A nanobody against XisI

An aspartate in a loop of XisI, a protein from Bacteroidota, sits surrounded by side chains of the starting nanobody (VHH). All structures and binding outcomes here come from computer modelling, not experiment.

Target sequence: MEKIKQYQQIIASTLKEYATSNVPGMEDEVLLDFENNHFQLVTVGWNDGKYLFLPLFHLDIKPDGKIWLMVNNTDVRIAEVLVTKGVPRMDIVLGFQPQAIREYSDYAAA

Starting nanobody: DVQLQASGGGSVQAGGSLRLSCVASQNLYRFFNLGWYRQVPGSQRERVALIFKKTTEYAGSVEGRFTISRDNAKNSIYLQMNNLKPEDSAVYYCRAQGVGVYWGQGTQVTVSS

The predicted pose of the binder on its target:
């Protein structure tokens, strides 16, 4: 319980740090579902004549308390950012990778 | 629809400096990721430096020696490379990401011992 609440706050503060829109016509939105433990930073709006809805980051906290990185559409190493904020590597899963690949990472496989 | 033109590479002795430039054909405000990558033949491209919105990140091997910057008025991204080492020798590519991902053509950096 307290670990999950701690991770919720770390994730929320991290996503808010990146929610600094610098693209005209685009808005960064931090979507925080503390009840179901889904967290997302999305950029949305008009860019170059096209309407875009792009999740930059999507993270889940699973019932076992681990953080699953489900989407990273950026070059930022957000898992390492979480580590610097106090999340142990073994509580982070790179969910966008196939399970076989995750077994060779510095993070948890599941 | 976006072109990136990289330049500024060359040959330099170890300890020297180079400044790479990358000119975009479009306004840099279209992109939330701007960066420099490098590639040695036979290896994958590795991230060297990036600007993500208002933050910057560097590969550990170049931190303290390289500085990424941008000039929005000139639609340009720069990589200032100081205290160069032979292991910095590579083709350097600029990258910009917004709706799409765009790469420059590369500029060769060769550092002799």
């Amino acid at each position: 319980m307290e670990k999950i609440k701690q991770y919720q706050q770390i994730i929320a503060s991290t996503l808010k740090e990146y929610a600094t829109s610098n693209v005209p016509g685009m808005e960064d939105e931090v979507l925080l579902d503390f009840e179901n433990n889904h967290f997302q930073l999305v950029t949305v709006g008009w860019n170059d004549g096209k309407y875009l809805f792009l999740p930059l980051f999507h993270l889940d906290i699973k019932p076992d308390g681990k953080i699953w990185l489900m989407v990273n559409n950026t070059d930022v190493r957000i898992a390492e950012v979480l580590v610097t904020k106090g999340v142990p590597r073994m509580d982070i899963v790179l969910g966008f990778q196939p399970q076989a690949i995750r077994e060779y990472s510095d993070y948890a496989a599941a | 629809d976006v072109q990136l033109q990289a330049s500024g590479g060359g040959s330099v002795q170890a300890g020297g400096s180079l400044r790479l430039s990358c000119v975009a054909s479009q306004n840099l405000y279209r992109f939330f990721n701007l960066g420099w990558y490098r590639q040695v033949p036979g290896s994958q491209r590795e991230r060297v430096a990036l600007i993500f919105k208002k933050t910057t990140e560097y590969a550990g091997s170049v931190e303290g020696r390289f500085t990424i910057s941008r000039d929005n008025a000139k639609n340009s991204i720069y990589l200032q490379m100081n205290n160069l080492k032979p292991e910095d020798s590579a083709v350097y590519y600029c990258r910009a990401q917004g709706v799409g991902v765009y790469w420059g053509q590369g500029t060769q950096v060769t550092v002799s011992s």

Numbering runs sequentially along each chain, without an antibody scheme. The aspartate is target Asp75, and the site extends across neighbouring loops, strand residues including Leu56 and Phe57, and Tyr18 on a helix. Every substitution is in the binder and is judged against the best design so far.

Round 1. The substitutions are p.Asn33His in CDR1, with p.Lys53Tyr and p.Thr55Val in CDR2. Asn33 grazes target Thr74 and Asp75, Lys53 forms a salt bridge with target Asp28, and Thr55 rests on target Tyr18. Predicted binding is reduced, and the starting design stays. The variant has no reliable pose. Losing the salt bridge is a plausible cause, but the three changes cannot be separated.

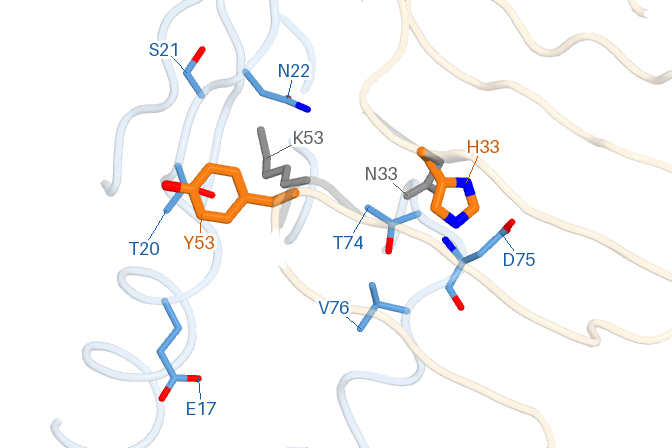
Substitutions p.Lys53Tyr and p.Asn33His, overlaid on the earlier pose near target Thr20, Ser21, Thr74 and Asp75, with old side chains gray, new ones orange and target residues blue. Throughout, dashed lines are the polar contacts of just the one model drawn; the text follows the consensus of the predictions, so the two can differ.

Round 2. On its own, p.Lys53Gln replaces the CDR2 lysine that pairs with target Asp28. The change is expected to reduce affinity and is dropped. No dependable pose emerges. Glutamine is long and polar but neutral, which suggests that the charge matters here.

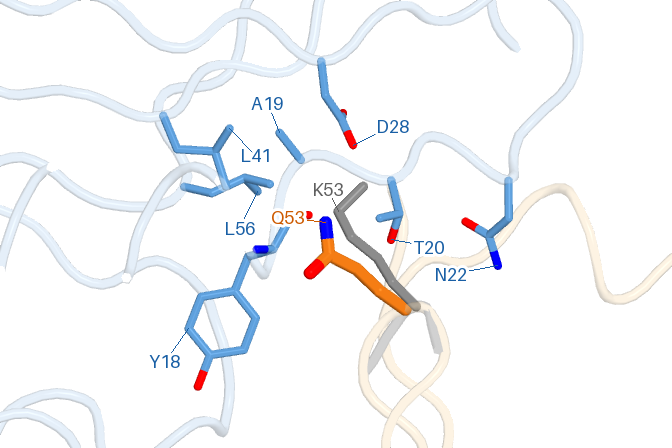
Substitution p.Lys53Gln, overlaid on the earlier pose near target Tyr18, Thr20 and Asp28.

Round 3. Next come p.Phe31Asn in CDR1, p.Lys53His in CDR2 and p.Val99Thr in CDR3. Phe31 brushes target Asn22 and Val23, Lys53 pairs with target Asp28, and Val99 lies against target Asn47. Predicted binding is reduced, so the starting design remains. The variant's placement is uncertain. Histidine, shorter than lysine and mostly neutral, probably cannot sustain the salt bridge, although the two hydrophobic side chains made polar may also contribute.

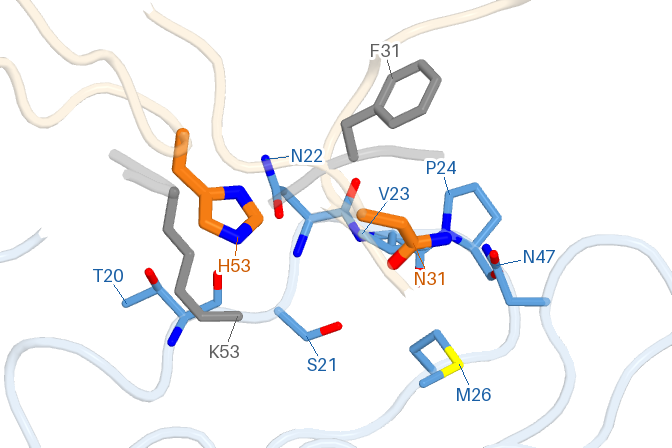
Substitutions p.Lys53His and p.Phe31Asn, overlaid on the earlier pose near target Ser21, Asn22 and Val23.

Round 4. In CDR2, p.Phe52Tyr adds a hydroxyl to a ring nestled among target Tyr18, Phe57, Thr74 and Val76. This is expected to reduce affinity, and phenylalanine stays. Without a trustworthy pose the reason is an inference: the largely hydrophobic pocket may offer a hydroxyl neither room nor a partner.

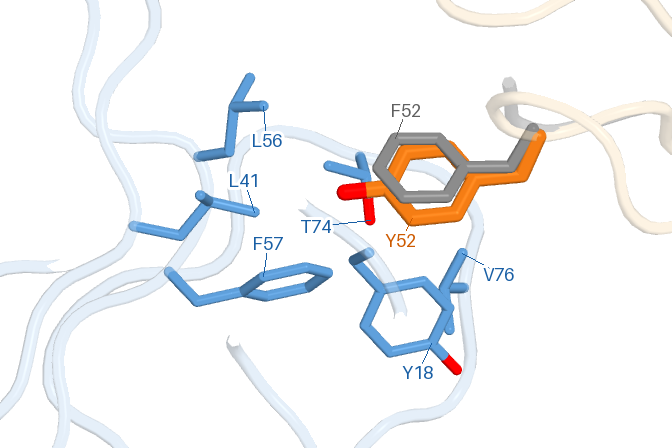
Substitution p.Phe52Tyr, overlaid on the earlier pose near target Tyr18, Phe57, Thr74 and Val76.

Round 5. The CDR1 substitution p.Phe32Leu alters a ring that lies on target Leu54 and Leu56. Predicted binding is reduced, and the change is discarded. The model cannot place the variant with confidence. Leucine is still hydrophobic, but it may cover this strand surface less well than a broad, flat ring.

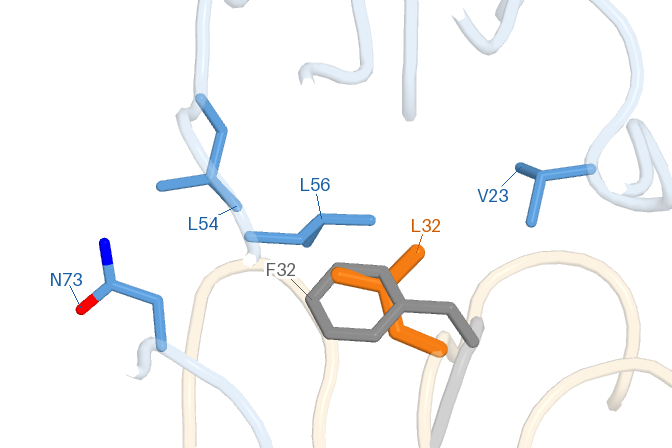
Substitution p.Phe32Leu beside target Val23, Leu54 and Leu56.

Round 6. Here p.Tyr29Asp in CDR1 joins p.Lys53Arg and p.Thr55Ser in CDR2. Tyr29 leans on target Pro24, Lys53 pairs with target Asp28, and Thr55 rests on target Tyr18. Predicted binding is improved, and all three carry forward. Arg53 keeps the salt bridge and also lies against target Ser21, while Asp29 only skims target Val23 and Pro24, and Ser55 only skims Tyr18. The old packing at positions 29 and 55 seems dispensable, but no single substitution can take the credit.

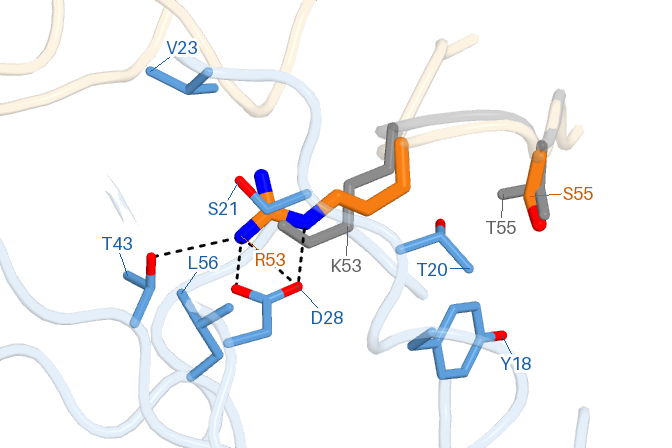
Substitutions p.Lys53Arg and p.Thr55Ser beside target Tyr18, Ser21 and Asp28.

Round 7. With p.Asp29Phe, a ring replaces the CDR1 aspartate that skims target Val23 and Pro24. The change is expected to reduce affinity sharply, so Asp29 stays. No reliable pose is found. Since the starting tyrosine also belongs to a weaker design, this position may prefer a small or acidic side chain to an aromatic one, though the contacts do not show why.

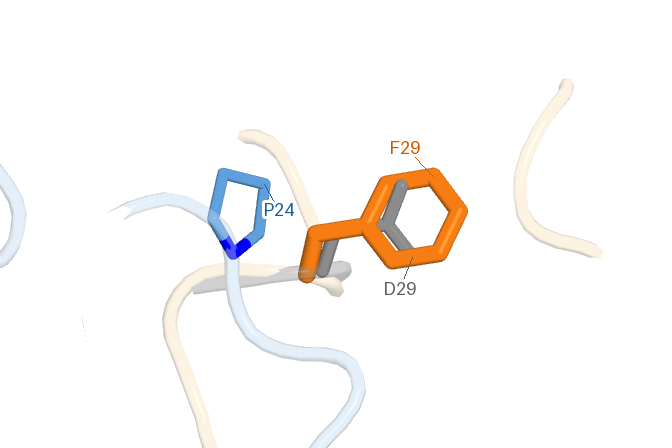
Substitution p.Asp29Phe, overlaid on the earlier pose near target Pro24.

Round 8. Each CDR receives a change: p.Gln26Arg, p.Phe52Met and p.Gln97Asn. Gln26 has no consistent target contact, Phe52 sits among target Tyr18, Leu56, Phe57, Thr74 and Val76, and Gln97 hydrogen-bonds to the backbone of target Asn73. Predicted binding is greatly reduced, and none is kept. The pose is uncertain. Methionine may fill the pocket poorly and the shorter asparagine may fall short of the backbone, but their effects are confounded.

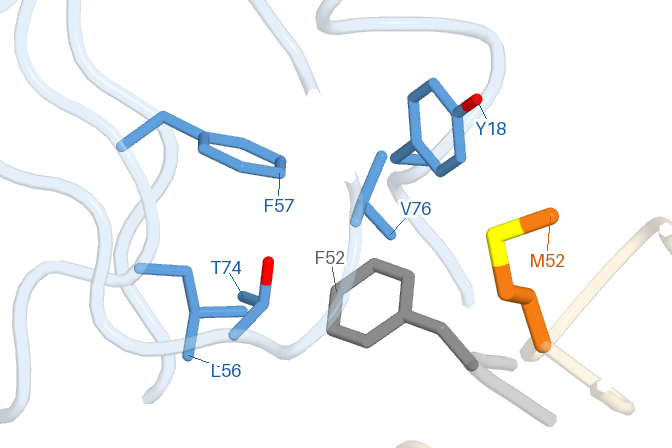
Substitution p.Phe52Met beside target Tyr18, Leu56, Phe57 and Val76.

Round 9. The CDR2 substitutions p.Phe52Trp and p.Arg53Glu accompany p.Arg95Leu in CDR3. Phe52 occupies its hydrophobic pocket, Arg53 contacts target Ser21 and pairs with Asp28, and Arg95 forms a salt bridge with target Asp75. Together they are expected to reduce affinity steeply, leaving the round 6 design in place. The variant has no credible pose. Glutamate could repel Asp28, tryptophan could overfill the pocket and leucine cannot pair with Asp75, so several explanations compete.

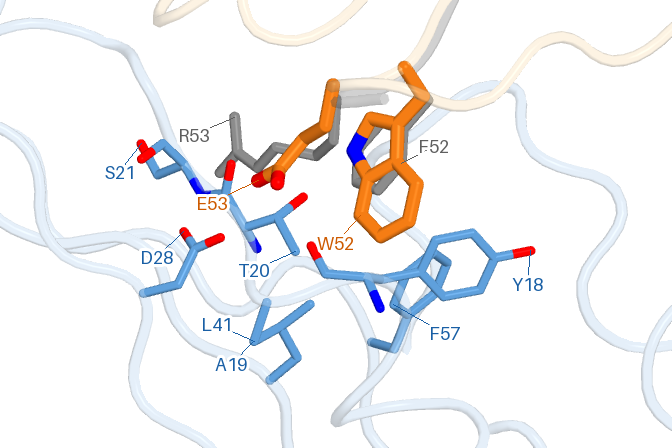
Substitutions p.Arg53Glu and p.Phe52Trp, overlaid on the earlier pose near target Tyr18, Asp28 and Phe57.

Round 10. In CDR1, p.Arg30Asn shortens a side chain that pairs with target Asp48 in the starting design but now only grazes Val23, Pro24, Asn47 and Asp48. Predicted binding is improved, and this becomes the best design so far. Asn30 hydrogen-bonds to target Asn47. Binder Phe31 gains a backbone hydrogen bond to target Asn22, Phe32 trades target Leu54 for Val23, and Arg53 bonds to the backbone of target Tyr18. A short polar group with a definite partner probably seats the loop better than a long, loosely engaged one.

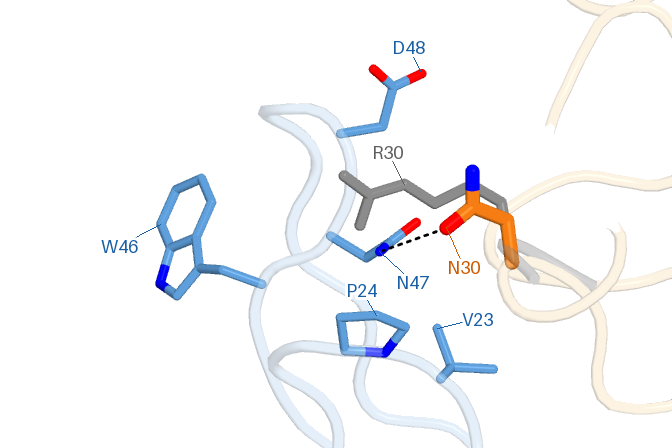
Substitution p.Arg30Asn beside target Pro24, Asn47 and Asp48.

Round 11. Now p.Phe52Met appears alone, replacing the CDR2 ring held by target Tyr18, Phe57, Thr74 and Val76. A large drop in affinity is predicted, and Phe52 stays. The model finds no convincing pose. Hydrophobicity alone seems insufficient: taken with the tyrosine and tryptophan variants, this suggests a pocket matched to a plain phenyl ring.

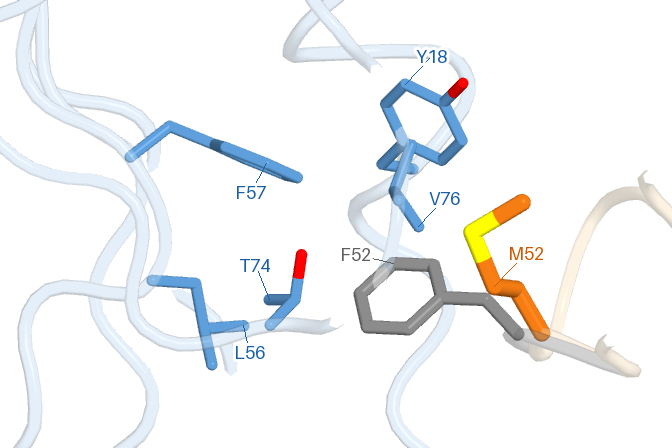
Substitution p.Phe52Met, overlaid on the earlier pose near target Tyr18, Phe57, Thr74 and Val76.

Round 12. At the end of CDR2, p.Tyr58His changes a residue whose backbone hydrogen-bonds to target Arg77. The substitution is expected to enhance affinity and is kept. His58 has no lasting target contact. Elsewhere, binder Asn33 gains a hydrogen bond to the backbone of target Thr74 and Val99 settles against target Asn47, while Arg95 loses its salt bridge with target Asp75. The benefit may be indirect, as the contacts do not clearly explain it.

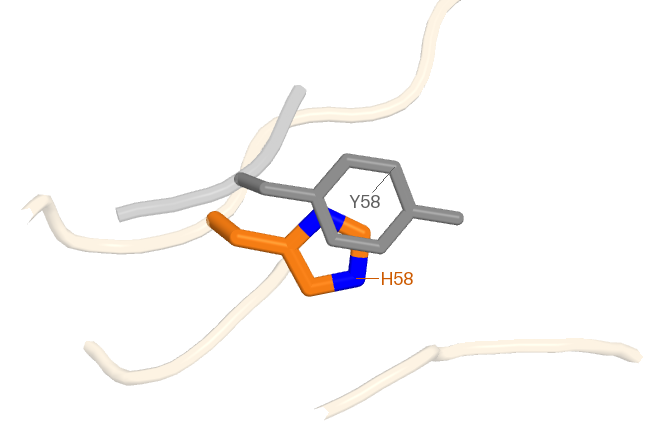
Substitution p.Tyr58His, with no target residue close enough to be drawn.

Round 13. The substitution p.Arg53Lys restores the original CDR2 residue. Arg53 pairs with target Asp28, lies against Thr20 and Ser21, and bonds to the backbone of Tyr18. Predicted binding is improved, so lysine carries forward. Lys53 keeps the salt bridge and rests on Tyr18, and framework residues Tyr37 and Arg47 now press against target Asp75. Either positive side chain serves, but the slimmer one may fit this version better. The result also casts doubt on arginine as the source of the gain in round 6.

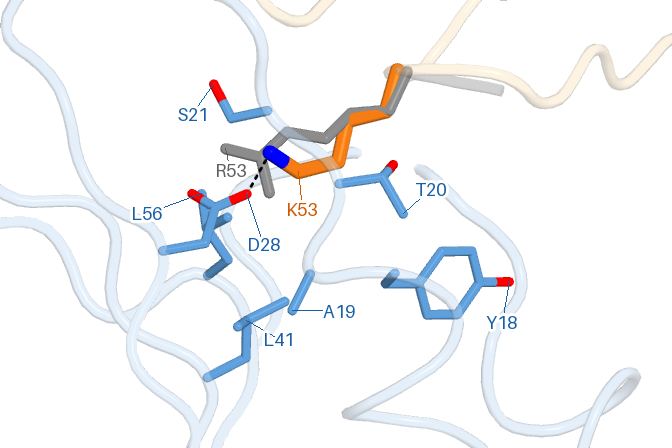
Substitution p.Arg53Lys beside target Tyr18, Thr20, Ser21 and Asp28.

Round 14. This round combines p.Asp29Glu in CDR1, p.Leu50Val in CDR2 and p.Arg95Asn in CDR3. Asp29 brushes target Asn22, Val23 and Pro24, Leu50 lies on target Asp75 and Val76, and Arg95 now hardly reaches Asp75. Predicted binding is strongly reduced, and all three are dropped. No reliable pose results. Leu50 has the firmest contacts of the three, so shortening it may leave a gap, though the other changes could matter too.

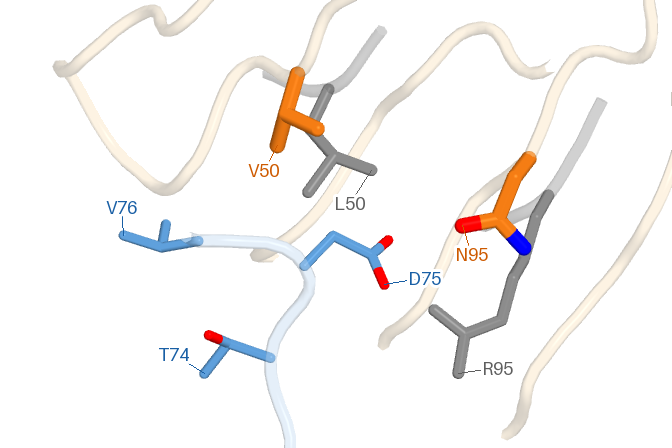
Substitutions p.Leu50Val and p.Arg95Asn beside target Thr74, Asp75 and Val76.

Round 15. In CDR1, p.Phe31Leu comes with the CDR3 substitutions p.Gln97Tyr and p.Tyr102Asp. Phe31 grazes target Val23, Gln97 bonds to the backbone of target Asn73, and Tyr102 hydrogen-bonds to target Lys50. The set is expected to reduce affinity greatly and is not kept. The pose is again uncertain. Both CDR3 hydrogen bonds may be lost, since tyrosine differs from glutamine in shape and aspartate, despite its suitable charge, may be too short to reach Lys50.

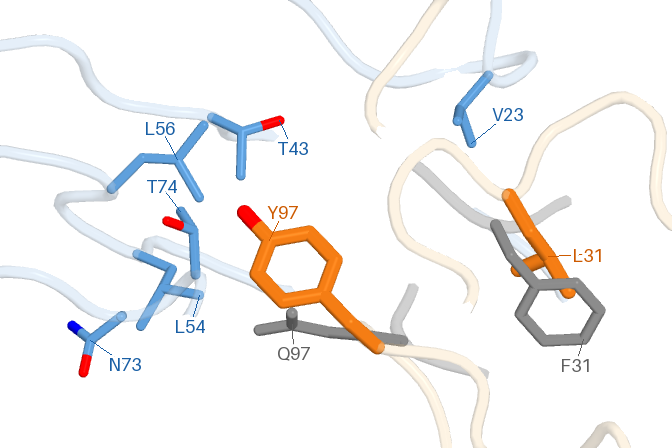
Substitutions p.Gln97Tyr and p.Phe31Leu, overlaid on the earlier pose near target Val23, Asn73 and Thr74.

Round 16. In CDR3, p.Gly98Tyr puts a large side chain where glycine just brushes target Leu52. Predicted binding is much reduced, and glycine stays. Tyr98 lies against target Val23, Met26, Asn47 and Leu52, and binder Phe32 and Asn33 gain packing on target Thr74, with Phe32 also reaching Leu54. However, Phe32 leaves Val23, and the hydrogen bonds from binder Gln26 to target Asp48 and from Asn30 to Asn47 disappear. The ring probably displaces CDR1, costing more than its packing returns.

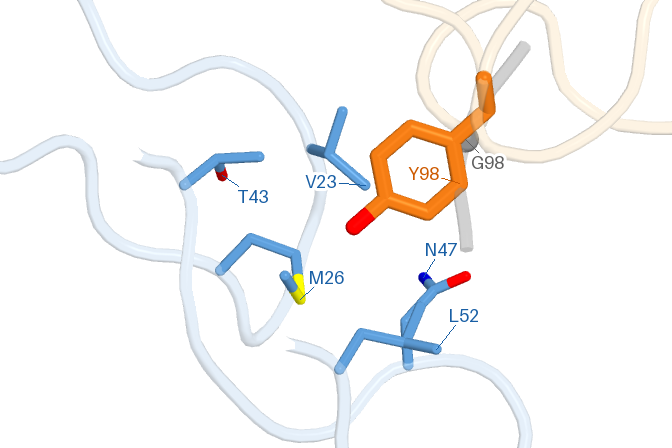
Substitution p.Gly98Tyr beside target Val23, Met26, Asn47 and Leu52.

The best design overall comes from round 13 and carries p.Tyr29Asp, p.Arg30Asn, p.Thr55Ser and p.Tyr58His. Its interface is modelled with confidence, and its predicted binding is far better than that of the starting design.

Final nanobody: DVQLQASGGGSVQAGGSLRLSCVASQNLDNFFNLGWYRQVPGSQRERVALIFKKSTEHAGSVEGRFTISRDNAKNSIYLQMNNLKPEDSAVYYCRAQGVGVYWGQGTQVTVSS

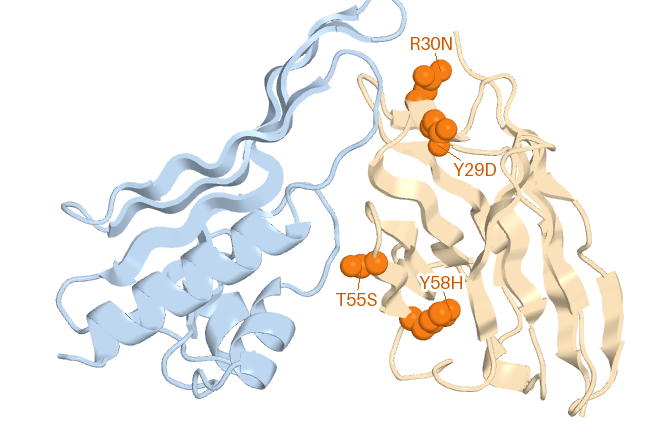
The final complex, with the target pale blue, the binder pale orange and side chains that differ from the start shown as orange spheres.

The predictions favor a binder anchored by two phenylalanines and a positive charge. Phe52 fills the pocket of target Tyr18, Phe57, Thr74 and Val76, Phe32 covers target Val23, Thr43 and Leu56, and lysine, or secondarily arginine, at position 53 pairs with target Asp28. Binder Tyr37, Arg47 and Leu50 enclose target Asp75, where the salt bridge from Arg95 appears dispensable.

Around these anchors, the predictions favor Asp29 and a short polar side chain at position 30 that bonds to target Asn47. They also favor Ser55 and His58, for less clear reasons. The best design retains Gln97 against the backbone of target Asn73, Val99 against target Met26 and Leu52, and Tyr102 against target Lys50, although these were changed only in combinations. The changes to avoid are a neutral or acidic residue at 53, a reshaped side chain at 32 or 52, and a bulky ring at 29 or 98.